# Shaping a minibinder against a Thermonema L,D-transpeptidase

A phenylalanine sits at the end of a helix in the murein L,D-transpeptidase YcbB/YkuD from Thermonema, offering its aromatic ring to a partner. That protein, possibly just one domain of it, was the target for a 65-residue minibinder with two helices. Every structure and binding outcome here came from computation, and none was measured.

Target sequence: MKRILFPLILIVLGTIGYNQYRQLRKFSPPNDYDYEAKTKAIDVNYYDRQVVERYFELCYEVGRFARQAWYNHDIDVRFPDESNPQSVQASLHYQQLLKELNILESRLMQSKELKGKGFDNQSIRYIEEQGIAPQLYRAHRLLNGKVLRRGDTGETVWQMQKLISKQHRPIKIDGIFNQETEEAIKELQSQWGMYPSGIADSEFMHKLLQNSNRNE

Starting binder: KREKRIEEIKQRFAILRKLKEEREKLIKMIKKFFSGGGGSPFSKFIAIFFLFQYLQIVNKLLLNL

This is the structural model for those sequences.
């Protein structure tokens, strides 16, 4: 009776001890698996609400995926075991989630910075869709797709003259498309392999804006 | 609604934070019982056993969040 009972008690105690050891090990996962959304640093009122929603979902899913891999499969997604394909695959998925999270976070943080400078959602959408420096917003808005020629006047001409003066040579920035402006355009057209018409057509304007964006 | 979805996620983060705090409390209590003197070995074993069972419940809740 005691001979059979004593080994059975040791097996039960060993099983309990092993289970408690596994629980202690599971208590060691670092808190840095979880990713807290940077609500104060991001634009929560961003023009694309799906981006904001996806960002919060990713912040939660990154931590959840890592905890489940640790608890269910004994996988630390931050330190893959190269001899275990499941560990490598889990680590790659975790890195993919982090990559998407960081891309969305960067977009939302940039949008918040721009709103601090006075841009609205419409302007931010335009900047992002056109891939332009925020400083070029006004110029791009006015010049993109425009055709200007000698005799034209206004802010649109003024913006074009400003860009020409900055990247080519000084010309008068007065919002009056005069002979001096026409000559500068012909010079740039020749440099860019275009017919030197002196007319700021769509091709010229696109190149002017593109060069200005690179210099920002 | 989408506003409800974000608020739901924020609530899950709040519950997650609470459970992590409870987990840390339990881990500290267990370490204190292992290192502390006093009490019979039997009562010490019983207290530690129930603390581990409660910690296991907290861990399962954390996994499902």
């Amino acid at each position: 009776m005691k001979r059979i009972l004593f080994p059975l008690i040791l097996i039960v105690l060993g099983t309990i001890g092993y289970n408690q050891y596994r629980q202690l090990r599971k208590f060691s996962p670092p808190n840095d698996y979880d990713y807290e959304a940077k609500t104060k640093a991001i634009d929560v009122n961003y023009y694309d609400r799906q981006v904001v929603e996806r960002y919060f979902e990713l912040c939660y899913e990154v931590g959840r995926f890592a905890r489940q891999a640790w608890y269910n499969h004994d996988i630390d997604v931050r330190f893959p075991d190269e001899s275990n394909p499941q560990s490598v695959q889990a680590s790659l998925h975790y890195q993919q989630l982090l990559k998407e999270l960081n891309i969305l976070e960067s977009r939302l943080m940039q949008s918040k910075e721009l709103k601090g400078k006075g841009f609205d959602n419409q302007s931010i959408r335009y900047i992002e869709e056109q891939g332009i420096a925020p400083q070029l917003y006004r110029a791009h808005r006015l010049l993109n797709g425009k055709v200007l020629r000698r005799g034209d006047t206004g802010e649109t001409v003024w913006q074009m003259q400003k860009l020409i003066s900055k990247q080519h040579r000084p010309i008068k920035i007065d919002g009056i498309f005069n002979q001096e402006t026409e000559e500068a355009i012909k010079e740039l057209q020749s440099q860019w392999g275009m017919y030197p018409s002196g007319i700021a057509d769509s091709e010229f304007m696109h190149k002017l804006l593109q060069n200005s964006n690179r210099n920002e | 609604k989408r506003e409800k979805r974000i608020e739901e996620i924020k609530q899950r983060f709040a519950i997650l934070r609470k459970l992590k705090e409870e987990r840390e409390k339990l881990i500290k209590m267990i370490k204190k019982f292992f290192s502390g003197g006093g009490g019979s070995p039997f009562s010490k074993f019983i207290a530690i056993f129930f603390l581990f069972q409660y910690l296991q419940i907290v861990n399962k809740l954390l996994l499902n969040l």

The phenylalanine, target F27, initially lay against N59 in the binder's second helix. The binder's first helix ran along target E53, F56 and Y60 and formed salt bridges to a loop carrying target D34 and E36. In each round, a script made changes to the working design, meaning the best one so far. Below, residues belong to the binder unless marked as the target's.

## Along the target's aromatic helix and acidic loop

Round 1 combined R5→I in the first helix with F52→N and L62→I in the second. R5 had rested on target E53 and formed a salt bridge with target E57, F52 had lain against target Q20, and L62 had grazed target R67. Following these changes, the target was predicted to be bound better than by the starting design, and all three were kept.

I5 lay against target E57, N52 only brushed target Q20 and L24, and I62 settled against target R67. F13 also reached target E36. Closer packing may have outweighed the lost salt bridge, though no single change could be credited.

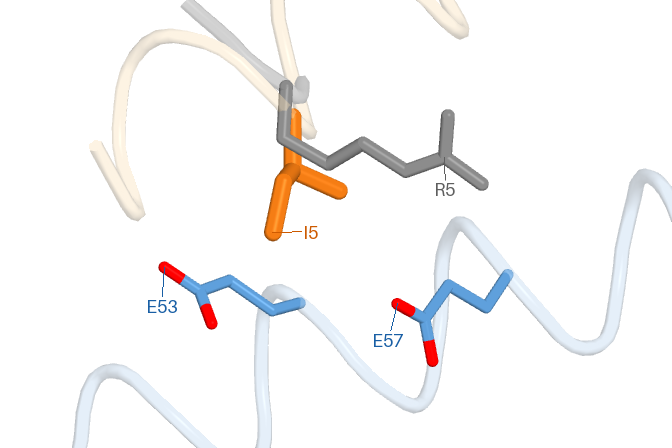
R5→I beside target E53 and E57, with the old side chain in gray, the new one in orange and target residues in blue. These views use one predicted model apiece and draw its polar contacts as dashes; the text counts only contacts that most of the models share.

Round 2 made F13→R and Q56→E, one in each helix. F13 had nestled among target Y35, E36, C59 and Y60, while Q56 had skimmed target Q20 and Q23. With this pair, binding was expected to be better, and the variant became the working design.

The binder shifted position. E56 met target F27 and hydrogen-bonded to target Y71, whose hydroxyl suits a carboxylate partner. R2 gained hydrogen bonds to the backbone of target V44 and N45. R13 made only light contact, and R17 lost its salt bridge to target E36, so the benefit may have come from the new placement as a whole.

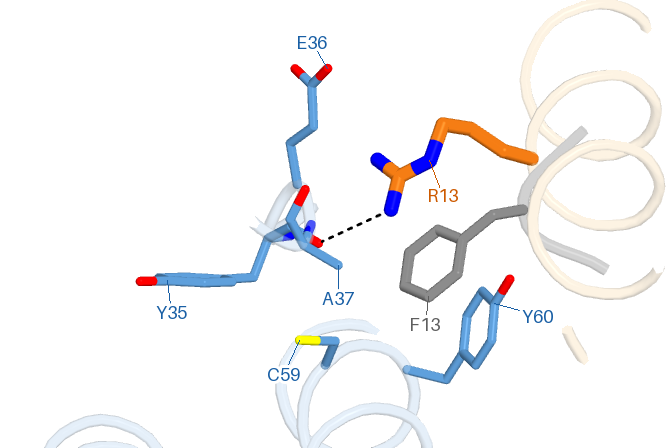
F13→R with target Y35, E36, A37, C59 and Y60.

Round 3 paired R23→E in the first helix with L65→M at the binder's tail. R23 had lain against target F27 and P29 and hydrogen-bonded to the backbone of target F27. L65 had scarcely reached target Y60, R64 and R67. The predicted outcome was a large loss of affinity, and the pair was dropped.

The variant could not be placed reliably on the target. Arginine can donate a hydrogen bond to a backbone carbonyl and a charged glutamate side chain cannot, which offered one explanation, although L65→M may have contributed.

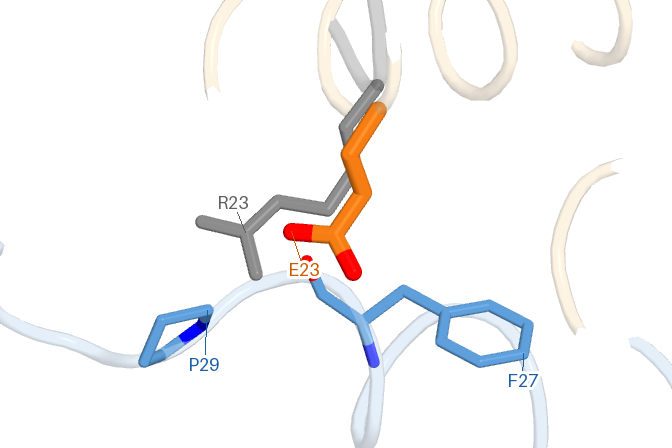
R23→E near target F27 and P29, with the variant laid onto the earlier design's pose.

Round 4 made only I9→Y, at a first-helix position that had touched target F56. The models marked this change as affinity-enhancing, and it was carried forward.

Y9 still met target F56, but also reached target A37, T39 and Y60 and hydrogen-bonded to the backbone of target A37. Tyrosine probably suited this spot between helix and loop because it combines a broad ring for packing with a polar tip.

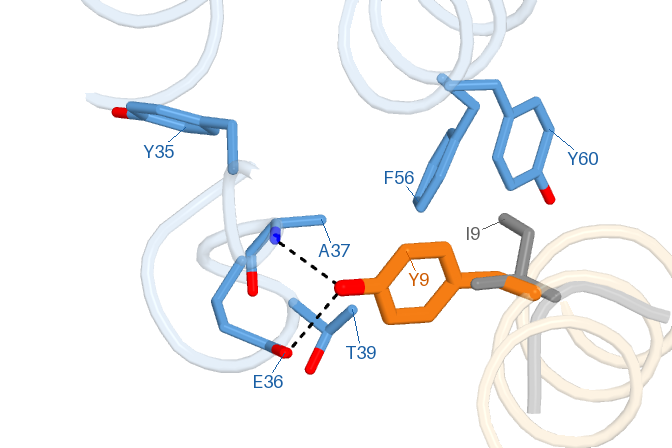
I9→Y among target Y35, E36, A37, T39, F56 and Y60.

## Around target F27, Y35 and Y71

Round 5 introduced I27→D in the first helix and L63→I in the second. I27 had covered target L24 and F27. L63 had fitted against target R67, Q68 and Y71, with its backbone hydrogen-bonded to target Q68. In prediction, this was a large regression from the working design, and neither change was kept.

D27 held no lasting contact. I63 touched target F27, R67 and Y71 but no longer target Q68. Placing a short, charged side chain against a nonpolar patch was a likely cost, and isoleucine's different branching may have added to it.

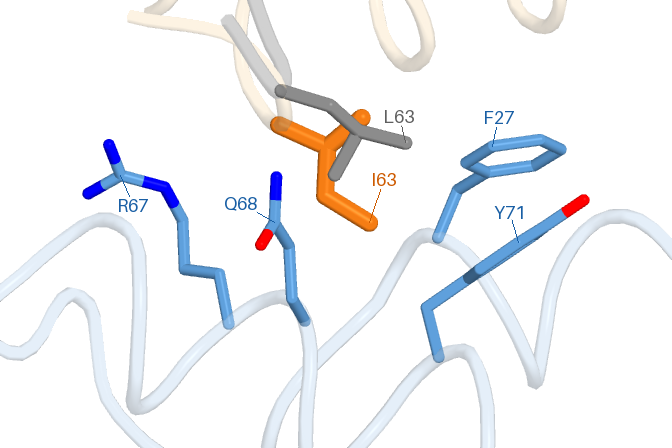
L63→I beside target R67, Q68 and Y71.

Round 6 combined R13→V with R23→E. In the working design, R13 now hydrogen-bonded to the backbone of target Y35 and C59, while R23 leaned on target F27 and bonded to its backbone. Following these changes, the target was predicted to be bound far worse, so both arginines stayed.

V13 had no stable partner, and E23 touched target F27 without the hydrogen bond. Y9 also slipped off target Y60. Valine may have been too short, and removing positive charge near the acidic loop probably hurt. R23→E had now appeared in two large losses, though never alone.

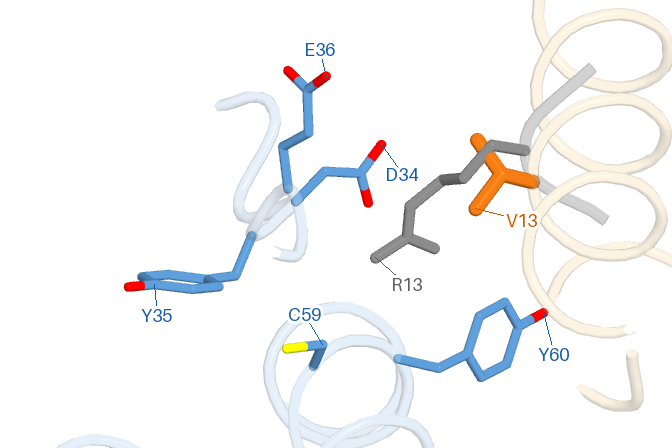
R13→V with target D34, Y35, E36, C59 and Y60.

Round 7 made L55→G and L63→F in the second helix. L55 had rested on target F27, and L63 on target R67, Q68 and Y71. With these changes, binding was expected to be much poorer, and the working design stood.

No dependable arrangement of the complex emerged, leaving no contacts to interpret. Glycine removes packing surface and tends to destabilize helices, while phenylalanine may have been too bulky for the leucine's place. Either could have been responsible.

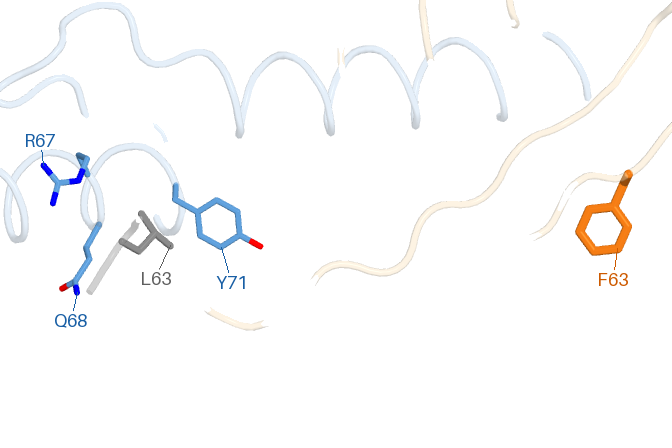
L63→F near target R67, Q68 and Y71, with the variant laid onto the earlier design's pose.

## The patch at target Q20, L24 and F27

Round 8 tried I30→V in the first helix with L55→I in the second. I30 had contacted target Q20 and L24, and L55 target F27. The predicted outcome was essentially no change in affinity, and the pair was not adopted.

Both replacements kept those partners, suggesting that similar nonpolar side chains could do the same job. Elsewhere, L16 reached target R67 and R13 lost its bond to target C59.

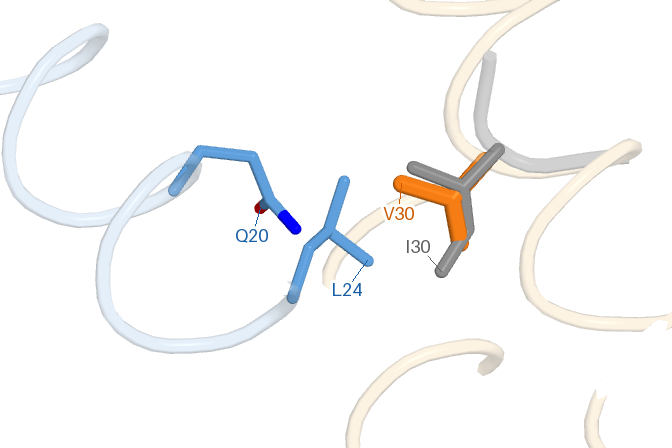
I30→V beside target Q20 and L24.

Round 9 repeated I30→V and L55→I and added I27→L. Between them, the original residues had covered target Q20, L24 and F27, with I27 spanning the last two. The set was computed to be roughly affinity-neutral and was left aside.

L27 and I55 touched target F27, while V30 touched only target L24. K31 lost contact with target L24, and R2 came near the like charge of target R49. The patch apparently tolerated thinner coverage while these positions stayed nonpolar.

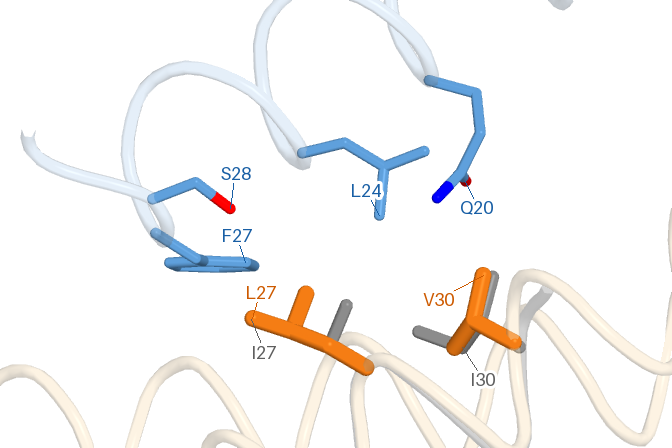
I27→L and I30→V with target Q20, L24, F27 and S28.

Round 10 joined I27→L to N64→K, near the end of the second helix. I27 had lain across target L24 and F27, whereas N64 had only grazed target R64 and Q68. Modelled binding showed no real change from the working design, which was retained.

L27 kept target F27, and R23 gained target P29, while I30 left target Q20 and K31 left target L24. K64 merely brushed target R64, perhaps too lightly for their like charges to matter.

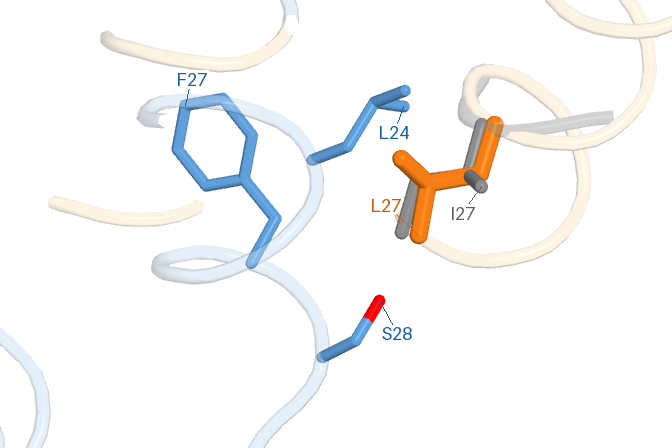
I27→L beside target L24, F27 and S28.

Round 11 tested L55→I alone, replacing a leucine that sat on target F27. Following this change, the target was predicted to be bound about as well as by the working design, and the leucine stayed.

I55 sat on the same ring, so the side chain's exact branching seemed unimportant here. R13 again lost its bond to target C59, while gaining contact with target E36.

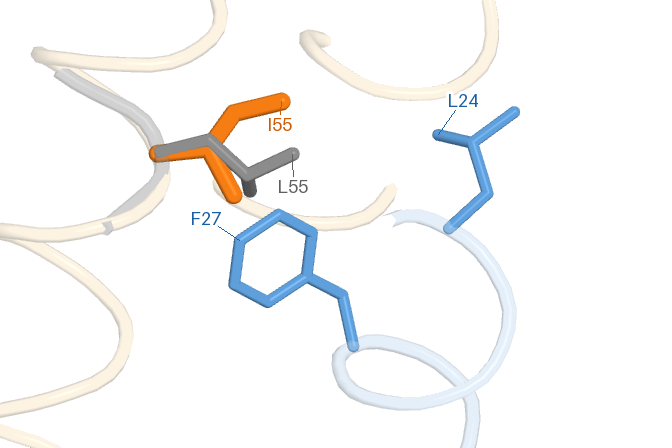
L55→I beside target L24 and F27.

## The ends and flanks of the interface

Round 12 combined I5→L and I6→V, early in the first helix, with L55→I. I5 had touched target V52, E53 and F56, I6 target V44, and L55 target F27. With these changes, binding was expected to be comparable, and none was carried forward.

All three positions kept their partners, probably because the swaps were conservative, and V6 added target T39. R13 lost its bonds to the backbone of target Y35 and C59, which suggested that they were dispensable or offset by gains such as R2 bonding to the backbone of target V44.

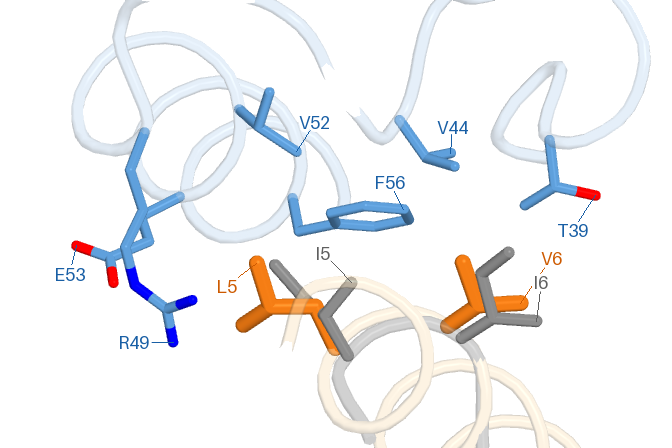
I5→L and I6→V with target T39, V44, R49, V52, E53 and F56.

Round 13 made K31→I, L55→I and I62→D. K31 had lain against target L24 and L55 against target F27, while the backbone of I62 had hydrogen-bonded to target R67. The predicted outcome was a large loss of affinity, and the set was discarded.

D62 kept the backbone bond and even added a salt bridge to target R67. However, I31 hardly reached target L24, K20 lost its salt bridge to target D32, and I5 left target E53. I55 stayed on target F27 and had been neutral alone, pointing to the other changes. Aspartate's poor fit in helices may have mattered, but the contacts did not settle the cause.

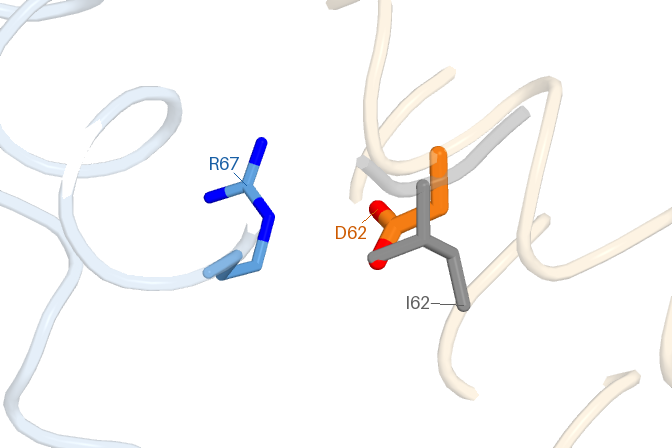
I62→D beside target R67.

Round 14 introduced E3→S, I27→L and F33→V along the first helix. Of the old residues, only I27 had steadily touched the target, at target L24 and F27. The models rated the set about affinity-neutral, and the working design was unchanged.

S3 and V33 stayed out of contact, which probably explained why they were tolerated. L27 held target F27, while packing on target Q20 and L24 thinned as before.

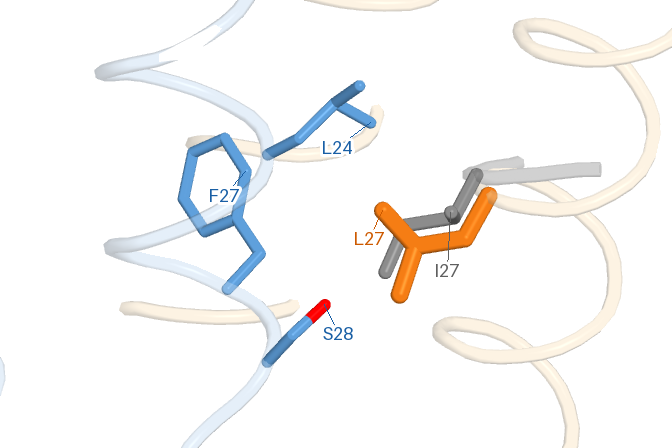
I27→L with target L24, F27 and S28.

Round 15 combined I27→L with K28→Q and S35→A, also in the first helix. I27 had bridged target L24 and F27, while K28 and S35 had no lasting target partners. In prediction, this brought no appreciable change from the working design, which stayed in place.

This time L27 reached both target L24 and F27, and Q28 and A35 remained uninvolved. Leucine again appeared an adequate substitute, and the loss of R13's bonds to the target backbone carried no evident net cost.

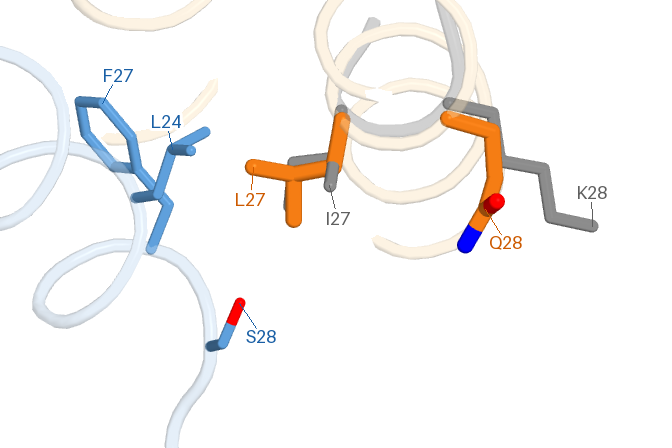
I27→L and K28→Q with target L24, F27 and S28.

Round 16 paired I5→L with F49→G in the second helix. I5 had rested on target V52, E53 and F56, while F49 had made no persistent contact. Following these changes, the target was predicted to be bound about equally well, and neither was adopted.

L5 kept target E53 and F56, and G49 stayed clear of the interface. Glycine may have been tolerated here because, unlike at position 55, it removed no side chain that touched the target.

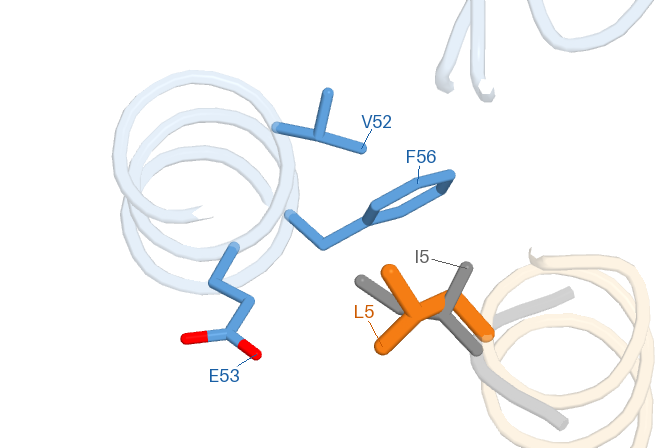
I5→L beside target V52, E53 and F56.

## The interface as a whole

The best design overall came from round 4 and carried R5→I, I9→Y, F13→R, F52→N, Q56→E and L62→I. It was predicted to bind far better than the starting design, with a confidently modelled interface.

Final binder: KREKIIEEYKQRRAILRKLKEEREKLIKMIKKFFSGGGGSPFSKFIAIFFLNQYLEIVNKLILNL

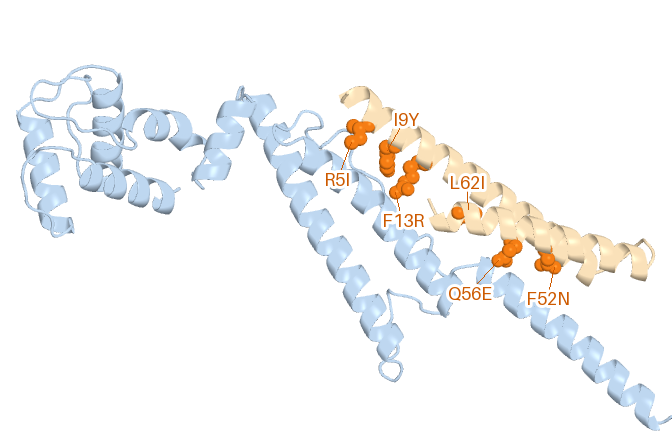
The final complex, with the target in pale blue, the binder in pale orange and side chains that differ from the start as orange spheres.

The predictions favored tyrosine at binder position 9, packing on target F56 and Y60 while bonding to the neighboring loop. This was the only gain traced to a single change. They also favored nonpolar side chains at positions 27, 30 and 55 around target L24 and F27, and at positions 5 and 6 near target F56 and V44. The swaps tried among leucine, isoleucine and valine at these positions made little difference.

Other preferences rested on grouped changes or contacts alone. The favored design kept arginines at 13 and 23 within reach of the target backbone, K20 beside target D32 and D34, E56 bonded to target Y71, and L63 against target R67, Q68 and Y71.

The predictions disfavored combinations that put an acidic residue at 23, 27 or 62, shortened 13 to valine, stripped 55 to glycine or reshaped L63. Even a new salt bridge did not rescue one such set. Overall, they favored a binder that covered the target's aromatic patches with nonpolar surface and met its acidic loop and exposed backbone with long, positively charged side chains.